The target was a putative two-component system response regulator from Bacteroidota.

Target sequence: MKNKYKIFGIDDEPSVLLIIQHYFKSKFDVKVFNKPADALANMQDGDLPDIIICDLNMPEISGAEFVGLVRSSGFFSSIPLIVLSATDSSEKKIDILNLGADDFMVKPFNPKELEARINSILRRTGKFAIESINE

Starting antibody Fv, numbered sequentially along each chain: VH: QVQLVQSGAEVKKPGASVKVSCKASGYTFTRYGINWMRQAPGQGLEWMGWIVPRYGEATYADKFQGRVTFTLDTSISTAYMELSRLRSDDTAVYYCARMAFSPGRKSYWGQGTLVTVSS VL: DVVMTQSPLSLPVTLGQPASISCRSSQSLKDLLGLTFFHWYLQKPGQSPQLLIYLVSKRASGVPDRFSGSGSGTDFTLKISRVEAEDVGVYYCMQNQHIPRTFGQGTKLEIK

Predicted structure:
Amino acid sequence: MKNKYKIFGIDDEPSVLLIIQHYFKSKFDVKVFNKPADALANMQDGDLPDIIICDLNMPEISGAEFVGLVRSSGFFSSIPLIVLSATDSSEKKIDILNLGADDFMVKPFNPKELEARINSILRRTGKFAIESINE
Amino acid sequence: QVQLVQSGAEVKKPGASVKVSCKASGYTFTRYGINWMRQAPGQGLEWMGWIVPRYGEATYADKFQGRVTFTLDTSISTAYMELSRLRSDDTAVYYCARMAFSPGRKSYWGQGTLVTVSS
Amino acid sequence: DVVMTQSPLSLPVTLGQPASISCRSSQSLKDLLGLTFFHWYLQKPGQSPQLLIYLVSKRASGVPDRFSGSGSGTDFTLKISRVEAEDVGVYYCMQNQHIPRTFGQGTKLEIK
């Protein structure tokens, strides 16, 4: 009946992916990727999330580079993004937000706080979410 | 068992419009984008744009902007392409496709719809 | 728009012999994530196009291992190690890294 919002979680750390998947699976359609390239390939297929949760430090490409790639896309540029980081650096936070991330959160994170930030963003950008609210 | 089945061939005069349907079966329709391509007789493939059912938004190649409209009816898993102000050089076979470029996923194309535009 | 230029446009081949098709893009298809969104399609006579090779070098499901793809940047190649009768058709390269998605002109492979 109702369509769940879809989350893509991208992190090379399996324990973080498990936390995202386990915590959010009851309320969201969750898909996790240990490589940002696989997430991008799914998006190119037209399998698009309502929001991306992306780690800042990944082996092949940084979360900053991934944000830039998504935002420079002709089709994906408006997908909400939250970046996760192990460090609380004002300079990195500013850089990531200036590249177009919608929020920045420091690891280790509280899943309830992450959920609140996700919901706040989805309320503001609900025009990209497919939901039959009045039915 | 995934299938994309298109509406039949059409003959149109210049200035008219054509609407081609593409009915999907065998998968969750809202999960994948639908691409539209065309192929003029004896010519190559040309991408016209795509529509993503989850968002209900279409992206059009600039060449077709203003003349083509993609729509969906998710209740019957059907995509539509409407091309207006037809010209003789719009004569082509029109294809819908679910294109896939990720591991373990397949691409599926409709059988094609010939649209002939002649005076 | 990214222009995809194939060579040759016509490729007569003797059964059992190798074949090679080149495709050049007008813009670099950068490999930022270990992926290059460059693909090969085969359109057999009277059929819709079908995916042959995706992401430069990965064979689609059911595609024999005599087909291989390679390349980077602007230059890409499809090779068939031993051409069989079922390989007849028109081969298209395609990029979907940039919008609009664009195809090459096609290479018609025929048995001579």

All structures and binding outcomes here were predicted, and none was measured.

## Mutant 1

The predicted effect of light-chain Q97->E was that binding got neither stronger nor weaker. This CDR-L3 position had no steady contact, and the glutamate only grazed target F75. The starting design remained the current lead.

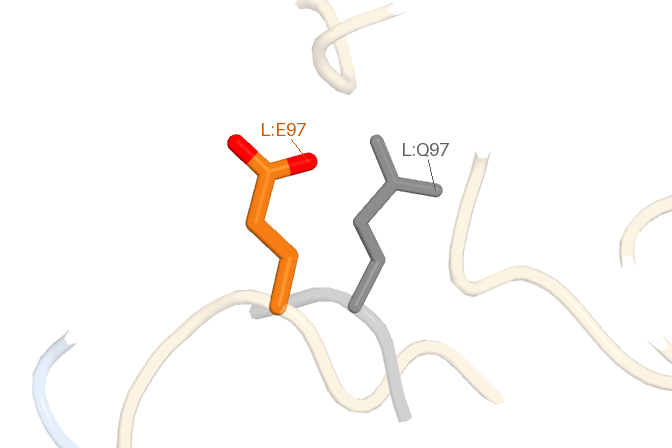
Light-chain Q97->E, old side chain gray and new orange, with no target residue (blue in other close-ups) near enough to draw. Only one of the repeated predictions is pictured each time, with dashes for its possible hydrogen bonds; a bond that most other predictions lack is treated as absent in the text.

## Mutant 2

Checked in silico, light-chain N96->S looked like an upgrade and became the current lead. The CDR-L3 asparagine had hydrogen-bonded to target Q44, whereas serine only brushed Q44 and F75. Elsewhere, heavy-chain R54 gained a salt bridge to target D29, heavy-chain S102 a backbone hydrogen bond to target D45, and light-chain L32 contact with target L69. The smaller residue may have let these loops settle closer.

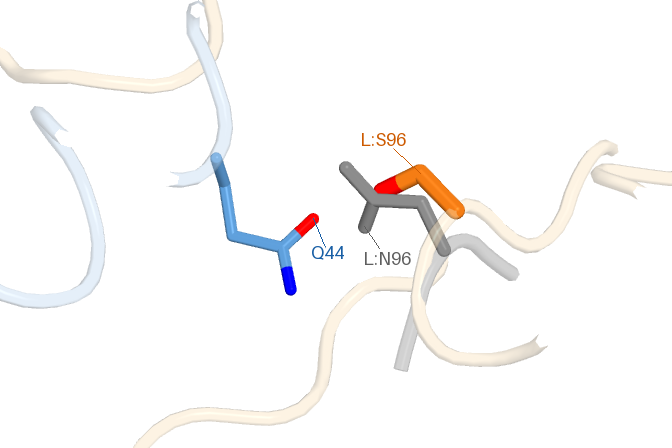
Light-chain N96->S beside target Q44.

## Mutant 3

The predicted binding outcome for heavy-chain A100->R/R105->Y, against the current lead, was a loss. In CDR-H3, R100 formed a salt bridge with target D45, which alanine had only grazed. Y105 gave up the arginine's bonds to target N42, D45 and D47, and heavy-chain S102 lost its backbone bond to D45. Neither mutation was kept.

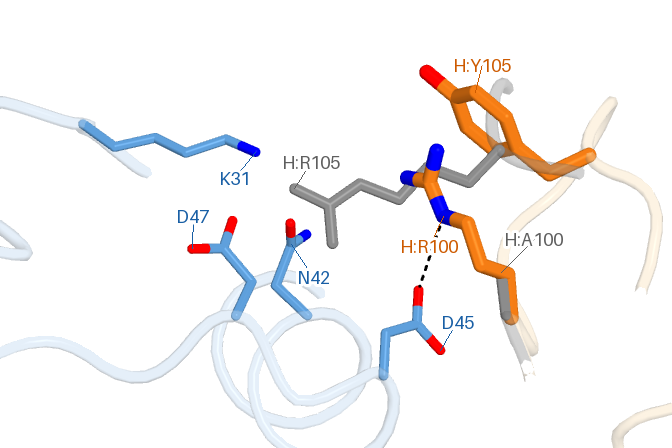
Heavy-chain A100->R/R105->Y with target K31, N42, D45 and D47.

## Mutant 4

Where light-chain Q97->S/R101->N was made, predicted affinity fell sharply, and the pair was dropped. The mutant could not be placed reliably on the target. In CDR-L3, R101 had hydrogen-bonded to target Q44 and lain against F75, so its loss was a likelier cause than that of the peripheral light-chain Q97, though this was not isolated.

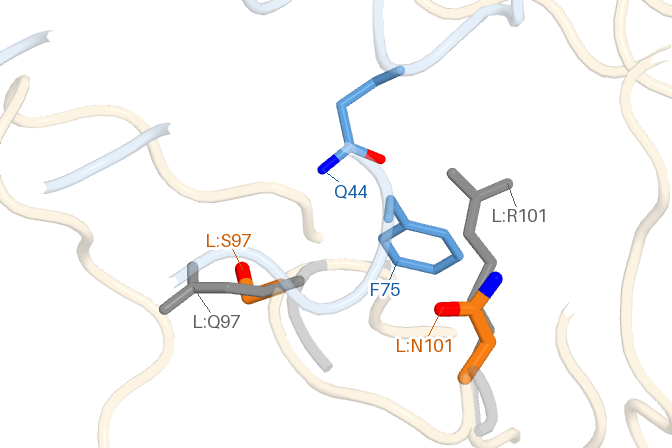
Light-chain Q97->S/R101->N with target Q44 and F75.

## Mutant 5

Taken alone, heavy-chain R105->K was predicted to bind about as tightly as the current lead, which stayed. Lysine lost the hydrogen bond to target N42 and the salt bridges to D45 and D47, while remaining near the like-charged K31. Heavy-chain Y32 gained contact with target D45. The arginine's bonds apparently added little net benefit.

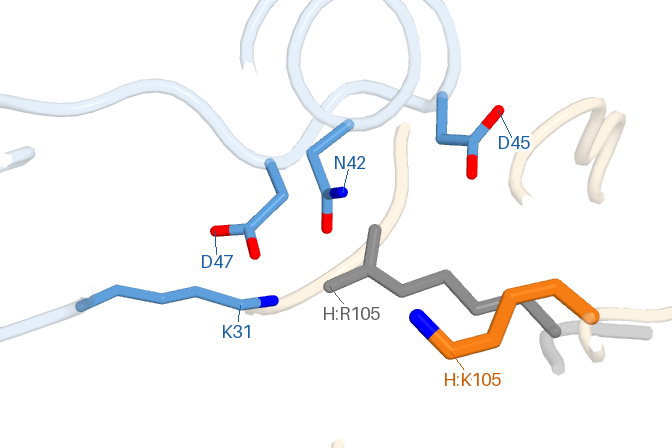
Heavy-chain R105->K with target K31, N42, D45 and D47.

## Mutant 6

The predicted effect of light-chain L33->V/S96->Q was much weaker binding, and both were discarded. L33 in CDR-L1 had nestled among target P36, A37, L40, I61, F66 and L69; the shorter valine reached only I61, E65 and L69. Light-chain Q96 restored a hydrogen bond to target Q44, but heavy-chain R54 lost its salt bridge. Poorer hydrophobic filling, renewed bulk at 96, or both could have been responsible.

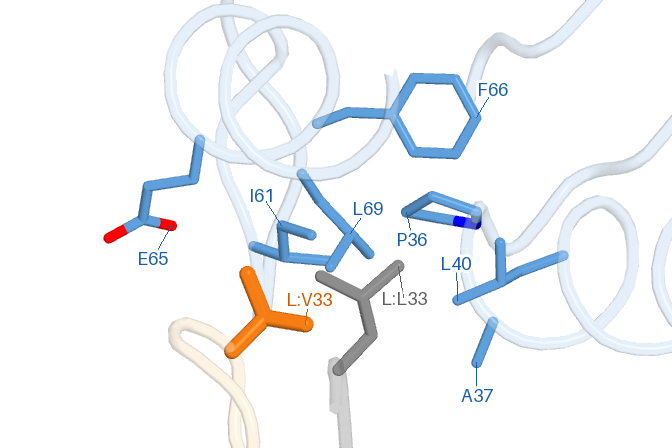
Light-chain L33->V with target P36, A37, L40, I61, E65, F66 and L69.

## Mutant 7

Checked in silico, heavy-chain Y55->N/light-chain F37->D looked like a major downgrade and was dropped. No dependable bound structure emerged. Y55 in CDR-H2 had rested on target L48 and A129 and bonded to the P49 backbone. F37 in CDR-L1 had covered target L40, A41 and Q44, a largely nonpolar patch probably ill suited to aspartate.

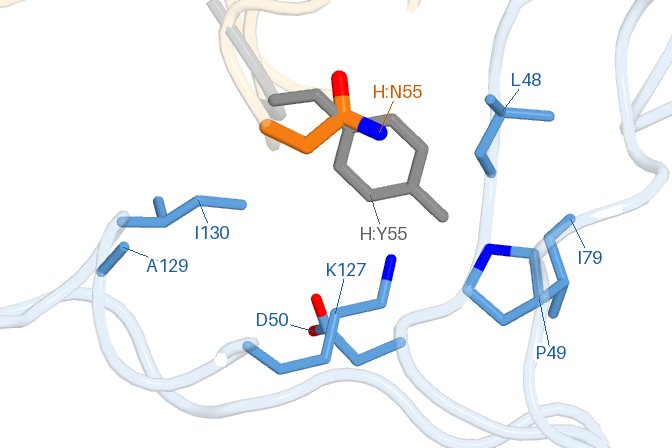
Heavy-chain Y55->N near target L48, P49, D50 and A129.

## Mutant 8

The computed binding outcome for heavy-chain S102->N was a loss relative to the current lead, so serine stayed. This CDR-H3 asparagine kept the side-chain hydrogen bond to target D45 and added one to the A41 backbone, but its own backbone no longer bonded to D45. The larger residue may have shifted the loop.

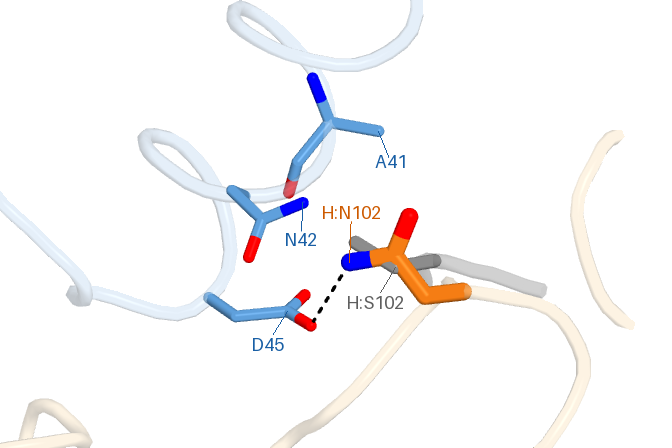
Heavy-chain S102->N with target A41, N42 and D45.

## Mutant 9

Where heavy-chain T30->V/R31->K was made, modelled affinity was preserved, and the current lead stood. In CDR-H1, position 30 had no steady contact either way. Lysine at 31 only skimmed target G46 and D47, shedding both a salt bridge to D29 and a repulsion from K6, changes that may have cancelled.

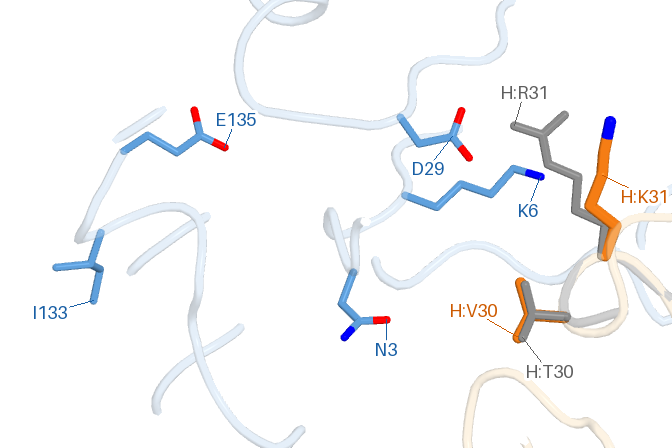
Heavy-chain T30->V/R31->K near target N3, K6 and D29.

## Mutant 10

Taken alone, heavy-chain A100->G was predicted to bind less tightly than the current lead and was not kept. Glycine made a backbone hydrogen bond to target D45, which alanine had only grazed. However, heavy-chain R54 lost its bridge to target D29, and heavy-chain S102 its packing against target A41. Glycine's flexibility may have loosened CDR-H3.

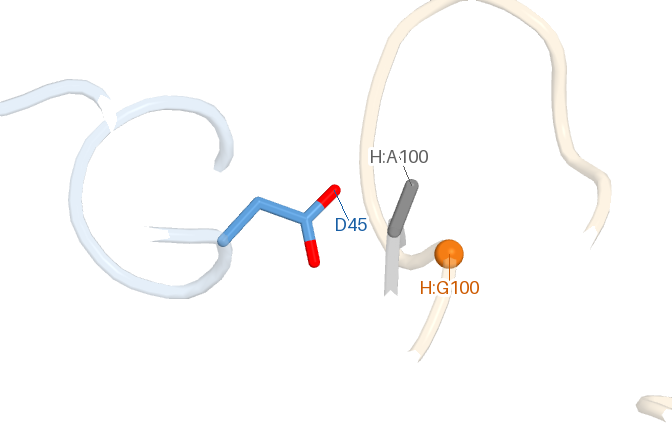
Heavy-chain A100->G beside target D45.

## Mutant 11

The predicted effect of heavy-chain V52->T/light-chain I99->P was stronger binding, and this mutant became the current lead. Both positions kept their partners: target L48 for T52 in CDR-H2, and target G74 and F75 for P99 in CDR-L3. Heavy-chain W50 gained packing against target F76, and light-chain L32 against target L40. Proline may have stiffened its loop, but neither mutation was tested alone.

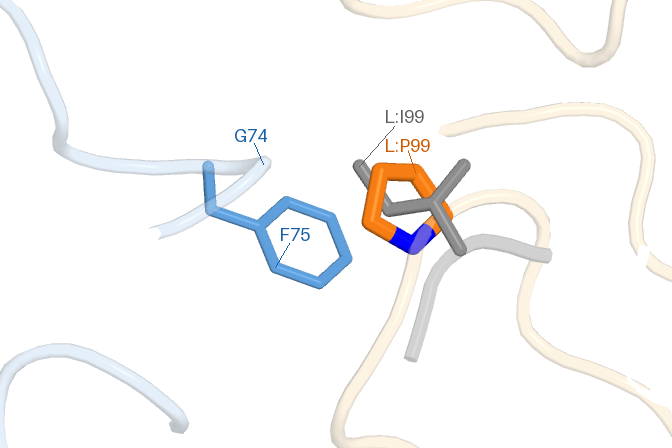
Light-chain I99->P with target G74 and F75.

## Mutant 12

Checked in silico on the new lead, heavy-chain A100->G looked like a severe downgrade, so alanine stayed. The backbone bond to target D45 appeared again, but heavy-chain S102 and R105 both let go of target N42, and R105 of target D47. This again suggested that alanine helped hold the loop's shape.

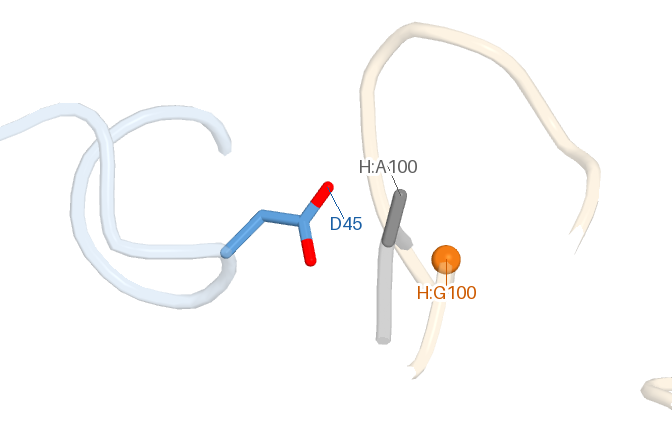
Heavy-chain A100->G next to target D45.

## Mutant 13

The predicted binding outcome for heavy-chain R105->K, against the current lead, was a wash, and arginine stayed. As in mutant 5, lysine dropped the bonds to target N42, D45 and D47 at no evident cost.

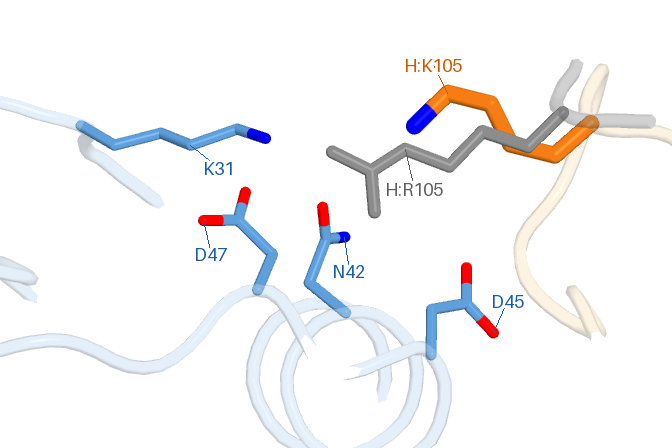
Heavy-chain R105->K among target K31, N42, D45 and D47.

## Mutant 14

Where heavy-chain G33->S/light-chain R101->H was made, computed affinity dropped steeply, and neither was kept. Serine in CDR-H1 lost glycine's backbone-to-backbone hydrogen bond with target D45. Histidine still lay against target F75 but no longer bonded to Q44, and heavy-chain W50 lost contact with target G46 and F76. Either mutation could have removed an anchor.

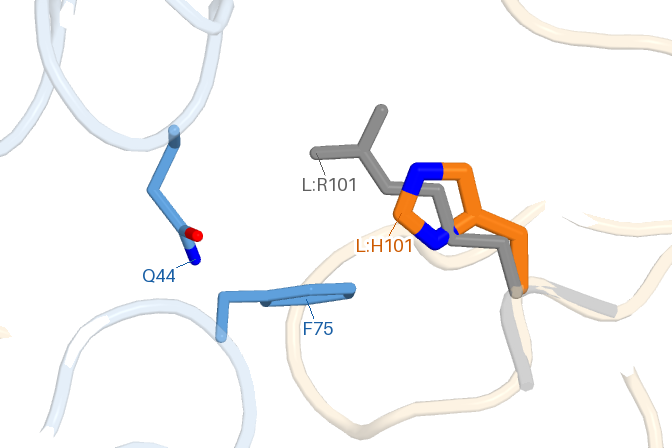
Light-chain R101->H with target Q44 and F75.

## Mutant 15

The heavy-chain R105->S/light-chain F37->I mutant was expected to bind far less tightly than the current lead and was discarded. Serine replaced the arginine's network with a hydrogen bond to target D45. Isoleucine still touched target Q44 but left L40 and A41. Since lysine at 105 had shed that network harmlessly, the missing aromatic ring was a plausible but unproven cause.

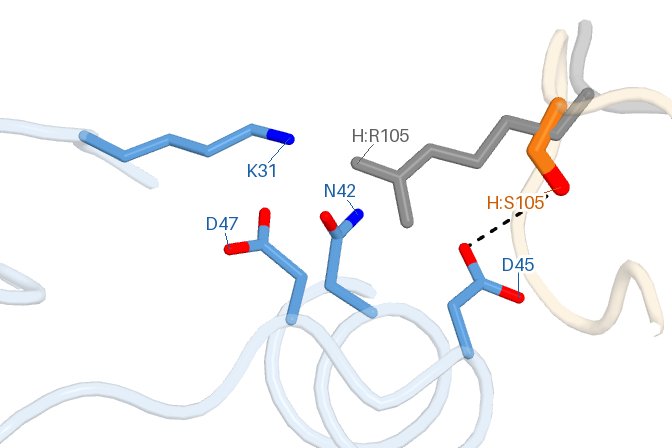
Heavy-chain R105->S with target K31, N42, D45 and D47.

## Mutant 16

The predicted effect of heavy-chain Y55->H/light-chain Q97->E was stronger binding, making this the current lead. Histidine traded tyrosine's packing against target L48, D50 and F128, and its bond to the P49 backbone, for a hydrogen bond to D50. Light-chain E97, like the glutamine, only brushed target Q44 and F75. Its neutrality in mutant 1 hinted that the histidine-aspartate pairing mattered more, though that test used an earlier background.

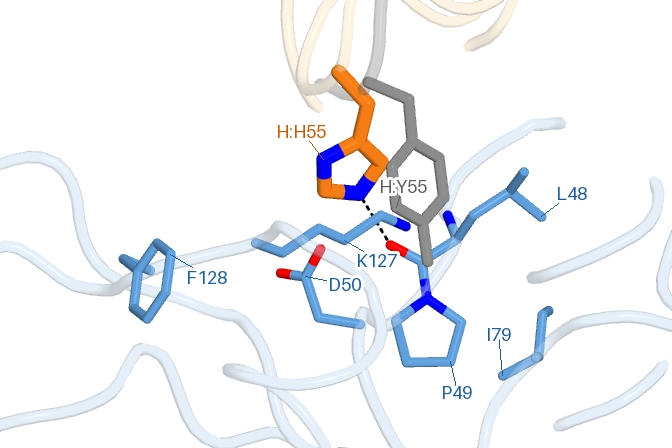
Heavy-chain Y55->H near target L48, P49, D50 and F128.

## Mutant 17

Checked in silico, heavy-chain R54->D/M99->Y looked like a large downgrade and was dropped. In CDR-H2, aspartate gained a salt bridge to target K6 but faced the like charge of D29, the arginine's former partner. Position 99 in CDR-H3 only grazed target D45 either way, while heavy-chain R105 lost its bridge to target D47. Repulsion, tyrosine's bulk, or both may have contributed.

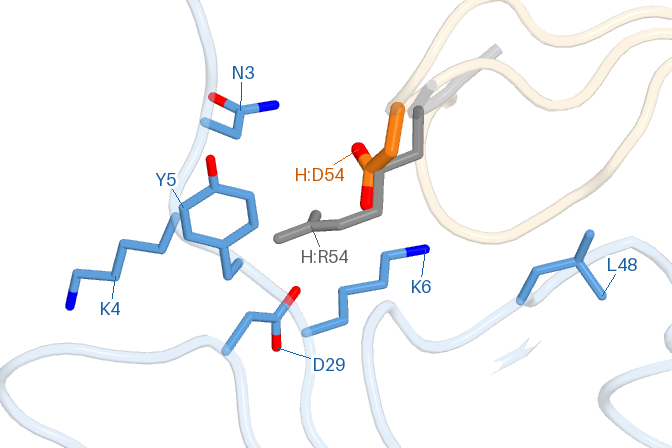
Heavy-chain R54->D near target K4, K6 and D29.

## Final design and target preferences

Mutant 16 was the best overall and was predicted to bind far better than the starting design. It carried heavy-chain V52->T/Y55->H and light-chain N96->S/Q97->E/I99->P.

Final sequence: VH: QVQLVQSGAEVKKPGASVKVSCKASGYTFTRYGINWMRQAPGQGLEWMGWITPRHGEATYADKFQGRVTFTLDTSISTAYMELSRLRSDDTAVYYCARMAFSPGRKSYWGQGTLVTVSS VL: DVVMTQSPLSLPVTLGQPASISCRSSQSLKDLLGLTFFHWYLQKPGQSPQLLIYLVSKRASGVPDRFSGSGSGTDFTLKISRVEAEDVGVYYCMQSEHPPRTFGQGTKLEIK

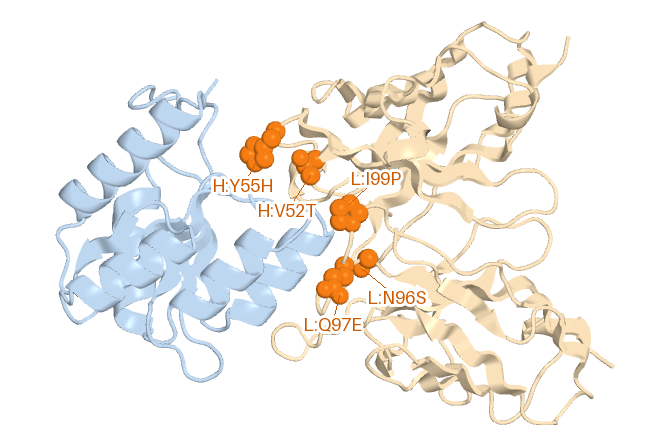
The final complex, target pale blue and binder pale orange, with side chains that differ from the start as orange spheres.

The predictions favored a hydrogen-bonded center around target Q44 and D45, supplied by a long arginine at light-chain 101 and the small heavy-chain residues G33 and S102, with A100 alongside. Hydrophobic packing flanked it. Light-chain L32, L33, L35 and aromatic F37 covered the helical patch around target A37, L40 and L69, while heavy-chain W47 and W50 and light-chain P99 gathered around target F75. In CDR-H2, the favored design set T52 against target L48, a positive R54 against target D29 and a hydrogen-bonding H55 against target D50. A small serine was preferred at light-chain 96, and heavy-chain 31 and 105 tolerated lysine.

The predictions argued against glycine at heavy-chain 100 and asparagine at 102, even though each made a new hydrogen bond. On the weaker evidence of paired mutations, they also argued against shrinking light-chain L33, F37 or R101, enlarging heavy-chain G33, M99 or A100, and reversing the charge of heavy-chain R54.